# Fitting a nanobody to the loop and helices of a DUF6876 protein

A surface that mixes greasy side chains with acidic ones sets a binder a chemical problem: it must cover the nonpolar parts without stripping water from a charge and offering nothing in return. The target here, a DUF6876 family protein from Bacteroidota, presented such a surface, with a proline and a leucine in a loop beside helices bearing aspartates. The binder was a 118-residue nanobody. All structures and outcomes below were computed, so each ranking reflects a model's estimate of binding and not a measurement.

Target sequence: METTLSPQEIRENLAQFHGTENFYKHPLCNVIWTDGAQYVIDSCNAHWLVSDVSIQCDALKDKSEFIKVQLSCENEKGTLEYTNGNGKLLHVHEYRYTDFPLDVIAFYYTNGTLLLPSEY

Starting nanobody: QVQLQESGGGLVQAGGSLRLSCAASGTISSNDLFGWYRQAPGKERELVAGISSSGSTKYADSVKSRFTISRDNAKNTVYLQMNSLKPEDTAVYYCAAWRMGPHPEIYWGQGTQVTVSS

Computed backbone of the complex, before any changes:
Amino acid sequence: METTLSPQEIRENLAQFHGTENFYKHPLCNVIWTDGAQYVIDSCNAHWLVSDVSIQCDALKDKSEFIKVQLSCENEKGTLEYTNGNGKLLHVHEYRYTDFPLDVIAFYYTNGTLLLPSEY
Amino acid sequence: QVQLQESGGGLVQAGGSLRLSCAASGTISSNDLFGWYRQAPGKERELVAGISSSGSTKYADSVKSRFTISRDNAKNTVYLQMNSLKPEDTAVYYCAAWRMGPHPEIYWGQGTQVTVSS
Repeated sequence: METTLSPQEIRENLAQFHGTENFYKHPLCNVIWTDGAQYVIDSCNAHWLVSDVSIQCDALKDKSEFIKVQLSCENEKGTLEYTNGNGKLLHVHEYRYTDFPLDVIAFYYTNGTLLLPSEY
Repeated sequence: QVQLQESGGGLVQAGGSLRLSCAASGTISSNDLFGWYRQAPGKERELVAGISSSGSTKYADSVKSRFTISRDNAKNTVYLQMNSLKPEDTAVYYCAAWRMGPHPEIYWGQGTQVTVSS
């Protein structure tokens, strides 16, 4: 089912995730994610994003115990920035094209878990 | 239903190279994950390399810098370039595709034998 929700409706729903009932496991690396991250997959057709973030955070885990990941989208392009808890840039990935429906979204990665900031 | 077909295996001298290919057919979307696994006699199947639809990669420590995974999304084909092969790389190599979503599934190829002689 394609999403019929507006970006504003999606953002409002994202803000409602304050914890998680379930965890979901990445098949290629030792990363799990929360119901909030799963909602991003479902509402934004974005398993590619959560999968990419999981792989990259797993690769960066020895450089920082906490990673903030932010996707910023403009003109159908995306920039995915990975920073530590003090704003130091750890990695950047550029998407030359994306149909991601939100201008910006963030995840936190800590202790093998990818979650929304509202769930932290 | 997804079918995976490996090719490119064979016998090679230590230090040599092989390129494995895996063609996917059926209903695999461009968002599926692909990987190469291997199984040597008497050992458990292990991940060798994986690649996401956007090209993010994961490698086993034992093959880092020697093996390179890549994919051609337009052809639904995944490649494993294996350089500087060692006898310890001898195994049956399996292509795998992973469908992500609410009902995740993994699909396996039939495998291709790689034998590295000293």

Residues are numbered sequentially along each chain, without an antibody numbering scheme. Every change was made in the nanobody, and each variant was built on the best design so far and compared with it.

## The CDR loops across the site

N31D, in CDR1, ranked worse than the starting design. The asparagine had rested against the target's H47, and with aspartate in its place the model could not position the nanobody reliably. The two side chains are similar in shape, so the added charge may have mattered near an acidic surface, but there were no dependable new contacts to confirm this.

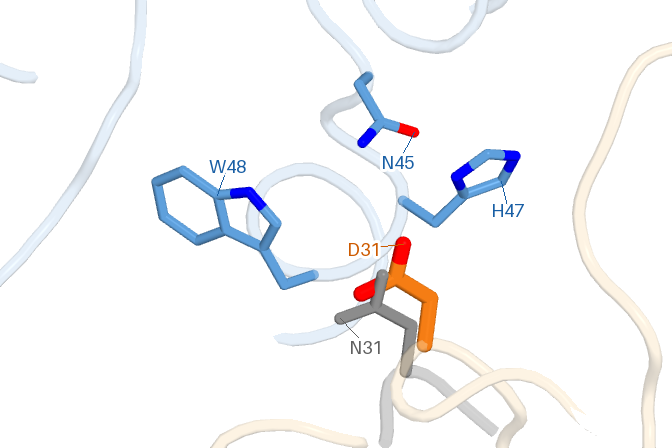
N31D near the target's N45, H47 and W48, with the old side chain in gray, the new one in orange and target residues in blue. In every panel, a dashed line is a polar contact in that particular model; the text counts only contacts that most of the models share.

N31F+G50I+T57M ranked far worse. Besides replacing the asparagine next to the target's H47, it enlarged the CDR2 residues G50 and T57, which had only grazed the target's L28 and I55, respectively. No trustworthy complex emerged. The extra bulk may not have fitted, though the loss could not be assigned to any one change.

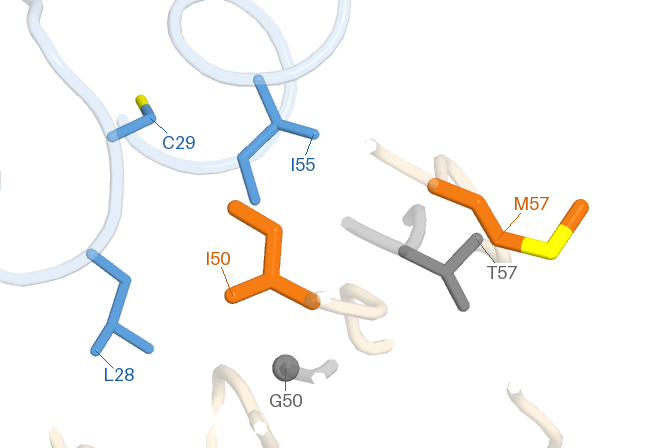
G50I and T57M, shown with the target's L28, C29 and I55.

K58Y+W98F+M100L came out worse. In CDR2, K58 had formed a salt bridge with the target's D58, while W98 and M100 in CDR3 had both leaned on the target's P27. Tyrosine cannot supply a positive charge, and the other changes reshaped the cover over the proline. Either could have contributed, as the variant's placement was too uncertain to read.

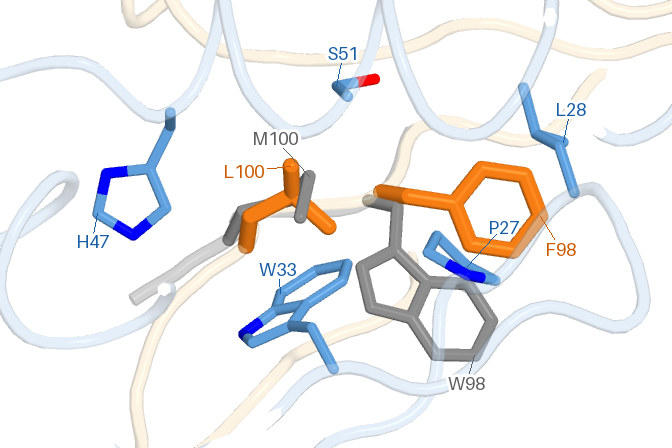
M100L and W98F, shown with the target's P27, L28, W33, H47 and S51.

With F34I+G50R+S52G, the ranking fell a long way. F34 in CDR1 and G50 had lain at the edge of contact with the target's L28, and S52 in CDR2 had hydrogen-bonded to the target's D52. The variant removed that hydroxyl and put a long, charged side chain where there had been none. Both were plausible costs, but no credible arrangement was found to distinguish them.

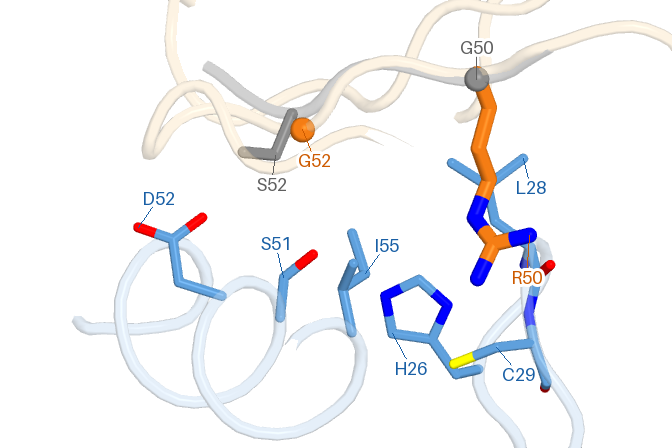
G50R and S52G laid onto the earlier design's pose, with the target's H26, L28, C29, S51, D52 and I55.

L33W+S54G+T57P also ranked worse, and its position on the target was unresolved. L33 in CDR1 had sat against the target's P27 and L28, S54 in CDR2 had hydrogen-bonded to the target's D52, and T57 had brushed the target's I55. A larger ring, a missing hydroxyl and a proline's constraint on the backbone arrived together, so their effects could not be separated.

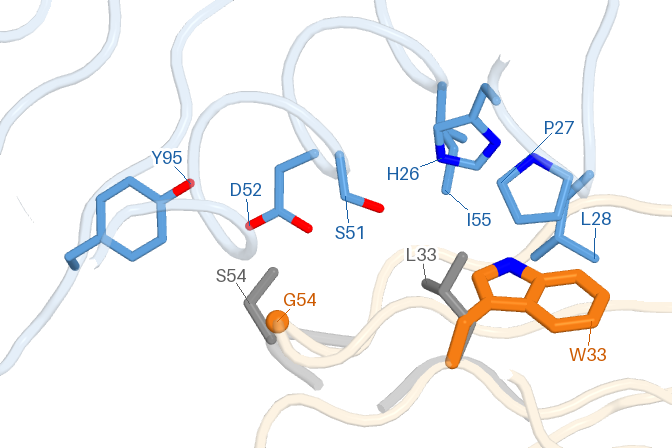
L33W and S54G laid onto the earlier design's pose, with the target's H26, P27, L28, S51, D52, I55 and Y95.

## CDR2 and the helix carrying the target's D52

S56L ranked better and became the best design so far. The serine had hydrogen-bonded to the target's D52 and touched its I55, whereas leucine gave up the bond and packed against both residues. Nonpolar cover beside the isoleucine was apparently worth more, perhaps because the nanobody's S52 and S54 already offered the aspartate polar partners. A hydrogen bond can be expendable when neighbors do the same job.

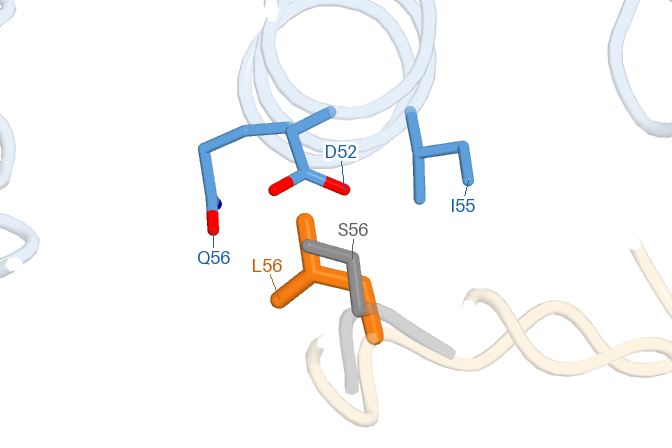
S56L, shown with the target's D52, I55 and Q56.

I51L+S54Q+L56G ranked far worse and could not be placed with confidence. Glycine removed the leucine that had just covered the target's D52 and I55, while glutamine replaced a short hydrogen-bond donor to D52 with a much longer one. The nanobody's I51 had made only marginal contact with the target's L28. Lost packing was a reasonable suspect, though it was not tested separately.

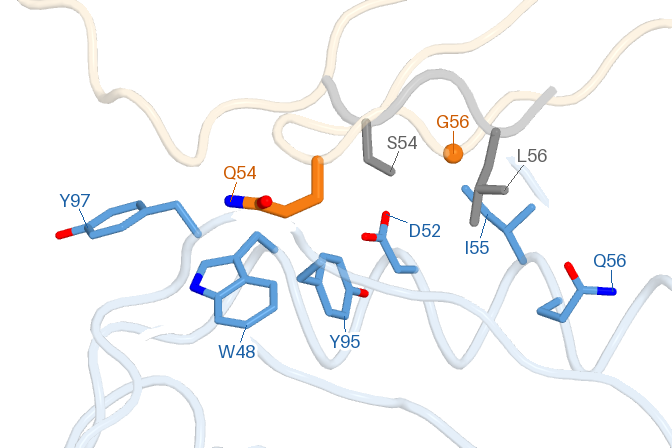
S54Q and L56G, shown with the target's W48, D52, I55, Q56, Y95 and Y97.

G50S alone ranked far worse. The glycine had scarcely reached the target's L28, yet even a small side chain here left the model without a convincing complex. Together with the earlier variants carrying isoleucine and arginine, this suggested that the position needed either empty space or glycine's backbone freedom. A residue can matter greatly while making almost no contact.

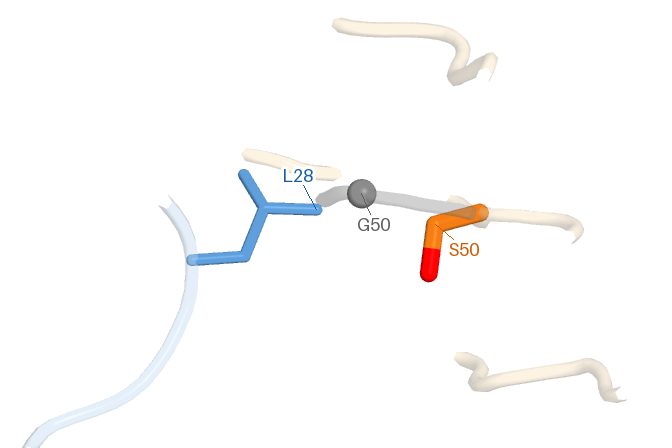
G50S, shown with the target's L28.

S54T+P102H+I106E ranked better, and all three changes were carried forward. Threonine kept the hydrogen bond to the target's D52 and added packing against it. In CDR3, P102 had only skimmed the target's H47, whereas histidine lay against the target's D42. Position 106 had no stable target contact before or after. The unchanged K58 also settled against the target's L28 and C29, so the gain could have had several sources.

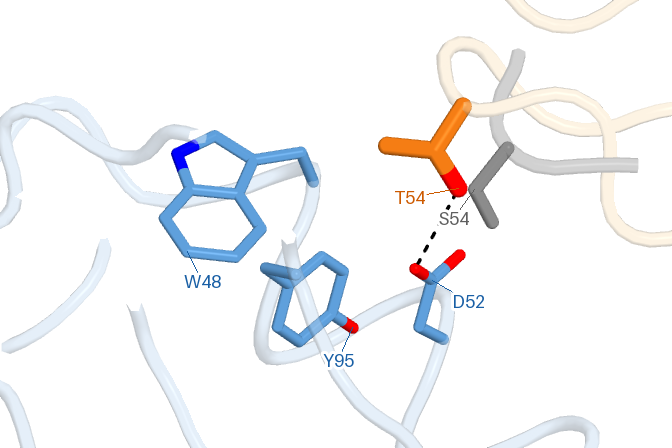
S54T, shown with the target's W48, D52 and Y95.

## CDR3, CDR2 and the target's loop

K58F+M100L+G101N ranked far worse. Phenylalanine still met the target's L28 but lost lysine's contact with C29 and its salt bridge to D58. The nanobody's M100, which in the best design so far lay against the target's W33 and H47, kept only H47 as leucine. Next door, glycine had grazed the target's Q38 and H47, and asparagine grazed H47 alone. Losses in both charge pairing and packing probably contributed.

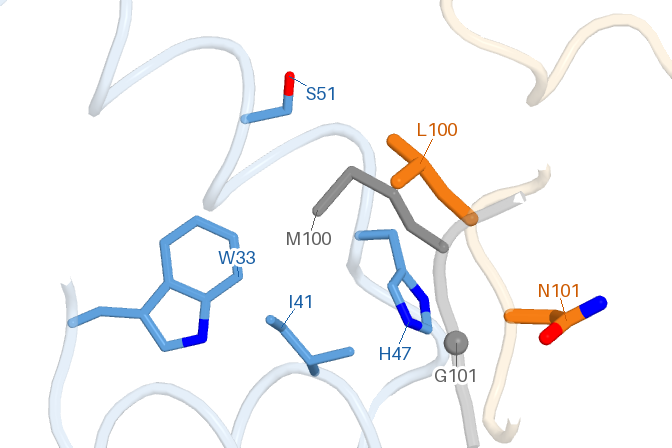
M100L and G101N, shown with the target's W33, I41, H47 and S51.

W98Y improved the ranking and was kept. Tyrosine lay against the target's P27 and L28, just as tryptophan had, and the new contacts appeared elsewhere in CDR3. The nanobody's M100 reached the target's S51, while its H102 gained packing on the target's Q38 and a hydrogen bond to D42. The smaller ring may have let the whole loop seat more closely.

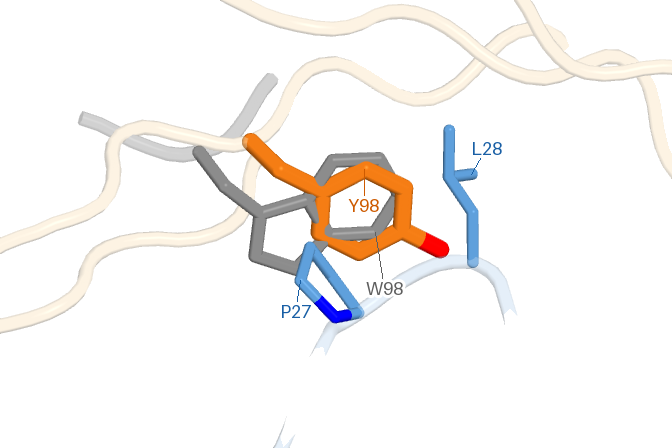
W98Y, shown with the target's P27 and L28.

## Around the target's D52 and D42

T54S, a return to the original residue, ranked worse. Serine preserved the hydrogen bond to the target's D52 but lost the packing against it. This isolated one of the changes that had entered as a group and showed that threonine was favored in its own right, most likely because its methyl group added contact beside the hydroxyl.

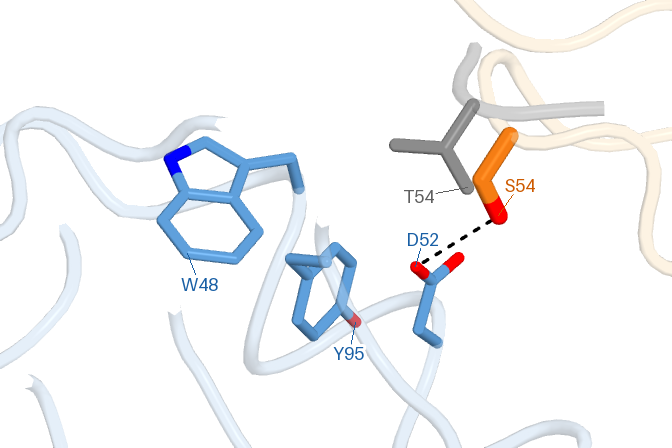
T54S, shown with the target's W48, D52 and Y95.

The ranking also dropped with H102Y. Tyrosine retained histidine's packing on the target's Q38 and D42 and the hydrogen bond to D42, and it additionally reached the target's Y24. The contacts therefore did not explain the result. The compact histidine may have suited this polar spot better, and touching more of the target was no guarantee of stronger predicted binding.

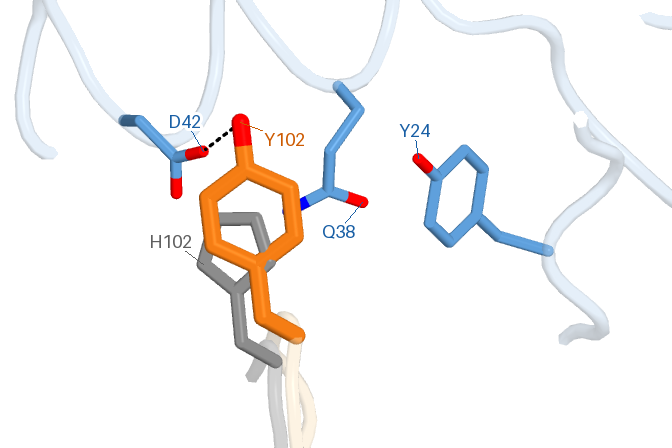
H102Y, shown with the target's Y24, Q38 and D42.

## CDR1 and the rim of the interface

F34L ranked worse, although either residue barely reached the target's L28. The differences lay elsewhere: the nanobody's L33 gained contact with the target's P27, while its H102 lost contact with the target's Q38. Phenylalanine may have supported the loops from within the nanobody, so that a smaller side chain shifted how they met the target.

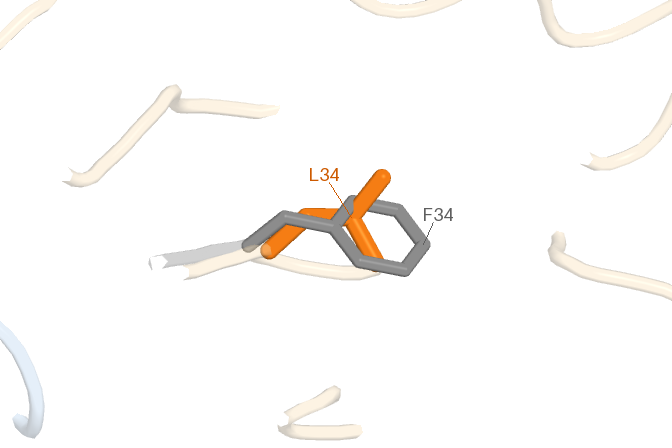
F34L, with no target residue close enough to be drawn.

N31D, tried again on the current best design, ranked about the same and was not adopted. By now the asparagine only brushed the target's H47, and aspartate made no lasting contact. The same change had ranked worse in the starting design, where the residue sat more firmly against H47. Its cost seemed to depend on how closely this position engaged the target.

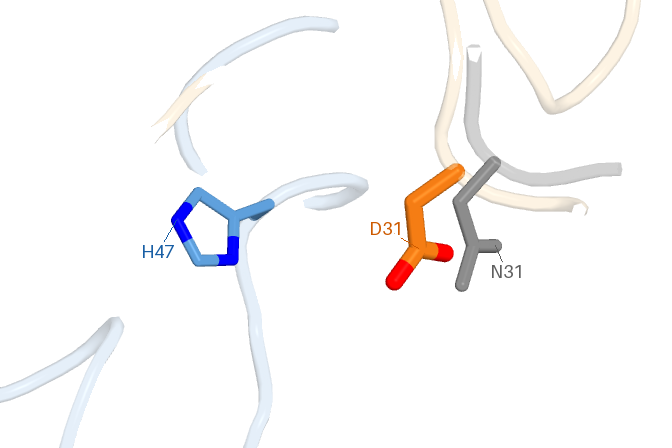
N31D, shown with the target's H47.

S52V+M100L+P104L ranked worse. Valine exchanged the hydrogen bond to the target's D52 for packing on its I55. Leucine at position 100 kept the target's P27 and W33 but traded S51 for H47, and leucine at 104 in CDR3 reached the target's P27, where proline had made no consistent contact. Meanwhile, the nanobody's H102 lost its packing on the target's Q38 and D42. The new nonpolar contacts apparently did not repay these losses, although no change was isolated.

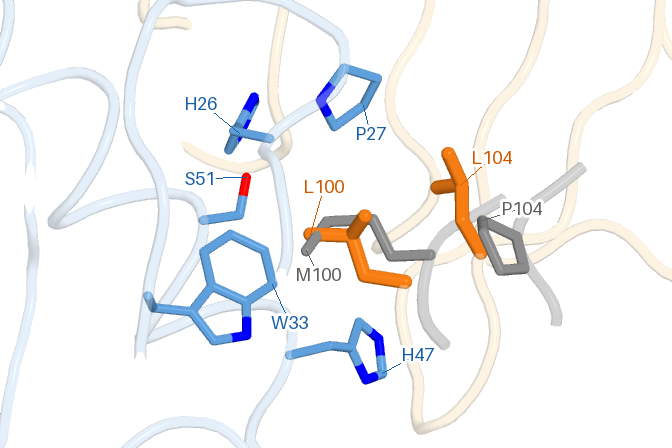
M100L and P104L, shown with the target's H26, P27, W33, H47 and S51.

## The whole interface

The best design overall carried S54T+S56L+W98Y+P102H+I106E. It ranked far better than the starting nanobody, and its predicted interface was moderately confident.

Final nanobody: QVQLQESGGGLVQAGGSLRLSCAASGTISSNDLFGWYRQAPGKERELVAGISSTGLTKYADSVKSRFTISRDNAKNTVYLQMNSLKPEDTAVYYCAAYRMGHHPEEYWGQGTQVTVSS

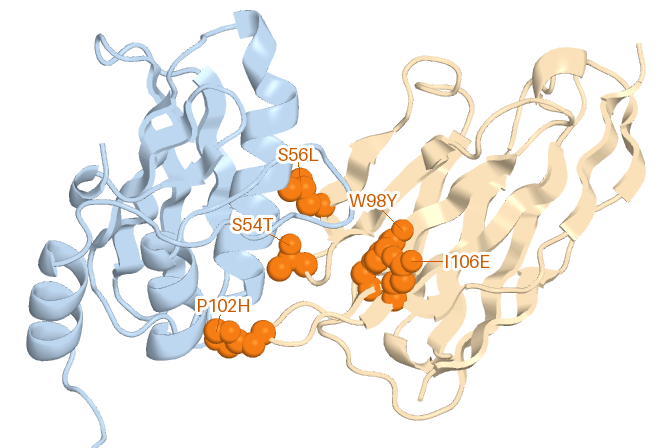
The final complex, with the target in pale blue, the nanobody in pale orange and side chains that differ from the start as orange spheres.

The predictions favored nonpolar cover for the target's P27 and L28, supplied by the nanobody's L33, framework L47, Y98 and M100. Tyrosine was preferred to tryptophan at position 98. M100 also reached the target's W33 and S51, and every variant with leucine there ranked lower, though always alongside other changes.

Along the helices, the predictions favored short polar side chains facing the target's D52, with serine at 52 and threonine at 54, next to a leucine at 56 covering the target's I55. The nanobody's K58 suited a mixed patch, laying its chain against the target's L28 and C29 and pairing its charge with D58. At position 102, histidine met the target's Q38 and D42 and was preferred to tyrosine. I106E was carried along without evidence of a benefit of its own.

The computed rankings argued against adding a side chain at the nanobody's G50 or shrinking its F34, and gave no reason to put a negative charge at 31. Variants that removed K58 or the hydroxyl at 52 or 54 also fared worse, although those changes were only tested in combination. Overall, the predictions favored close-fitting nonpolar contacts that left each of the target's D42, D52 and D58 with a polar partner.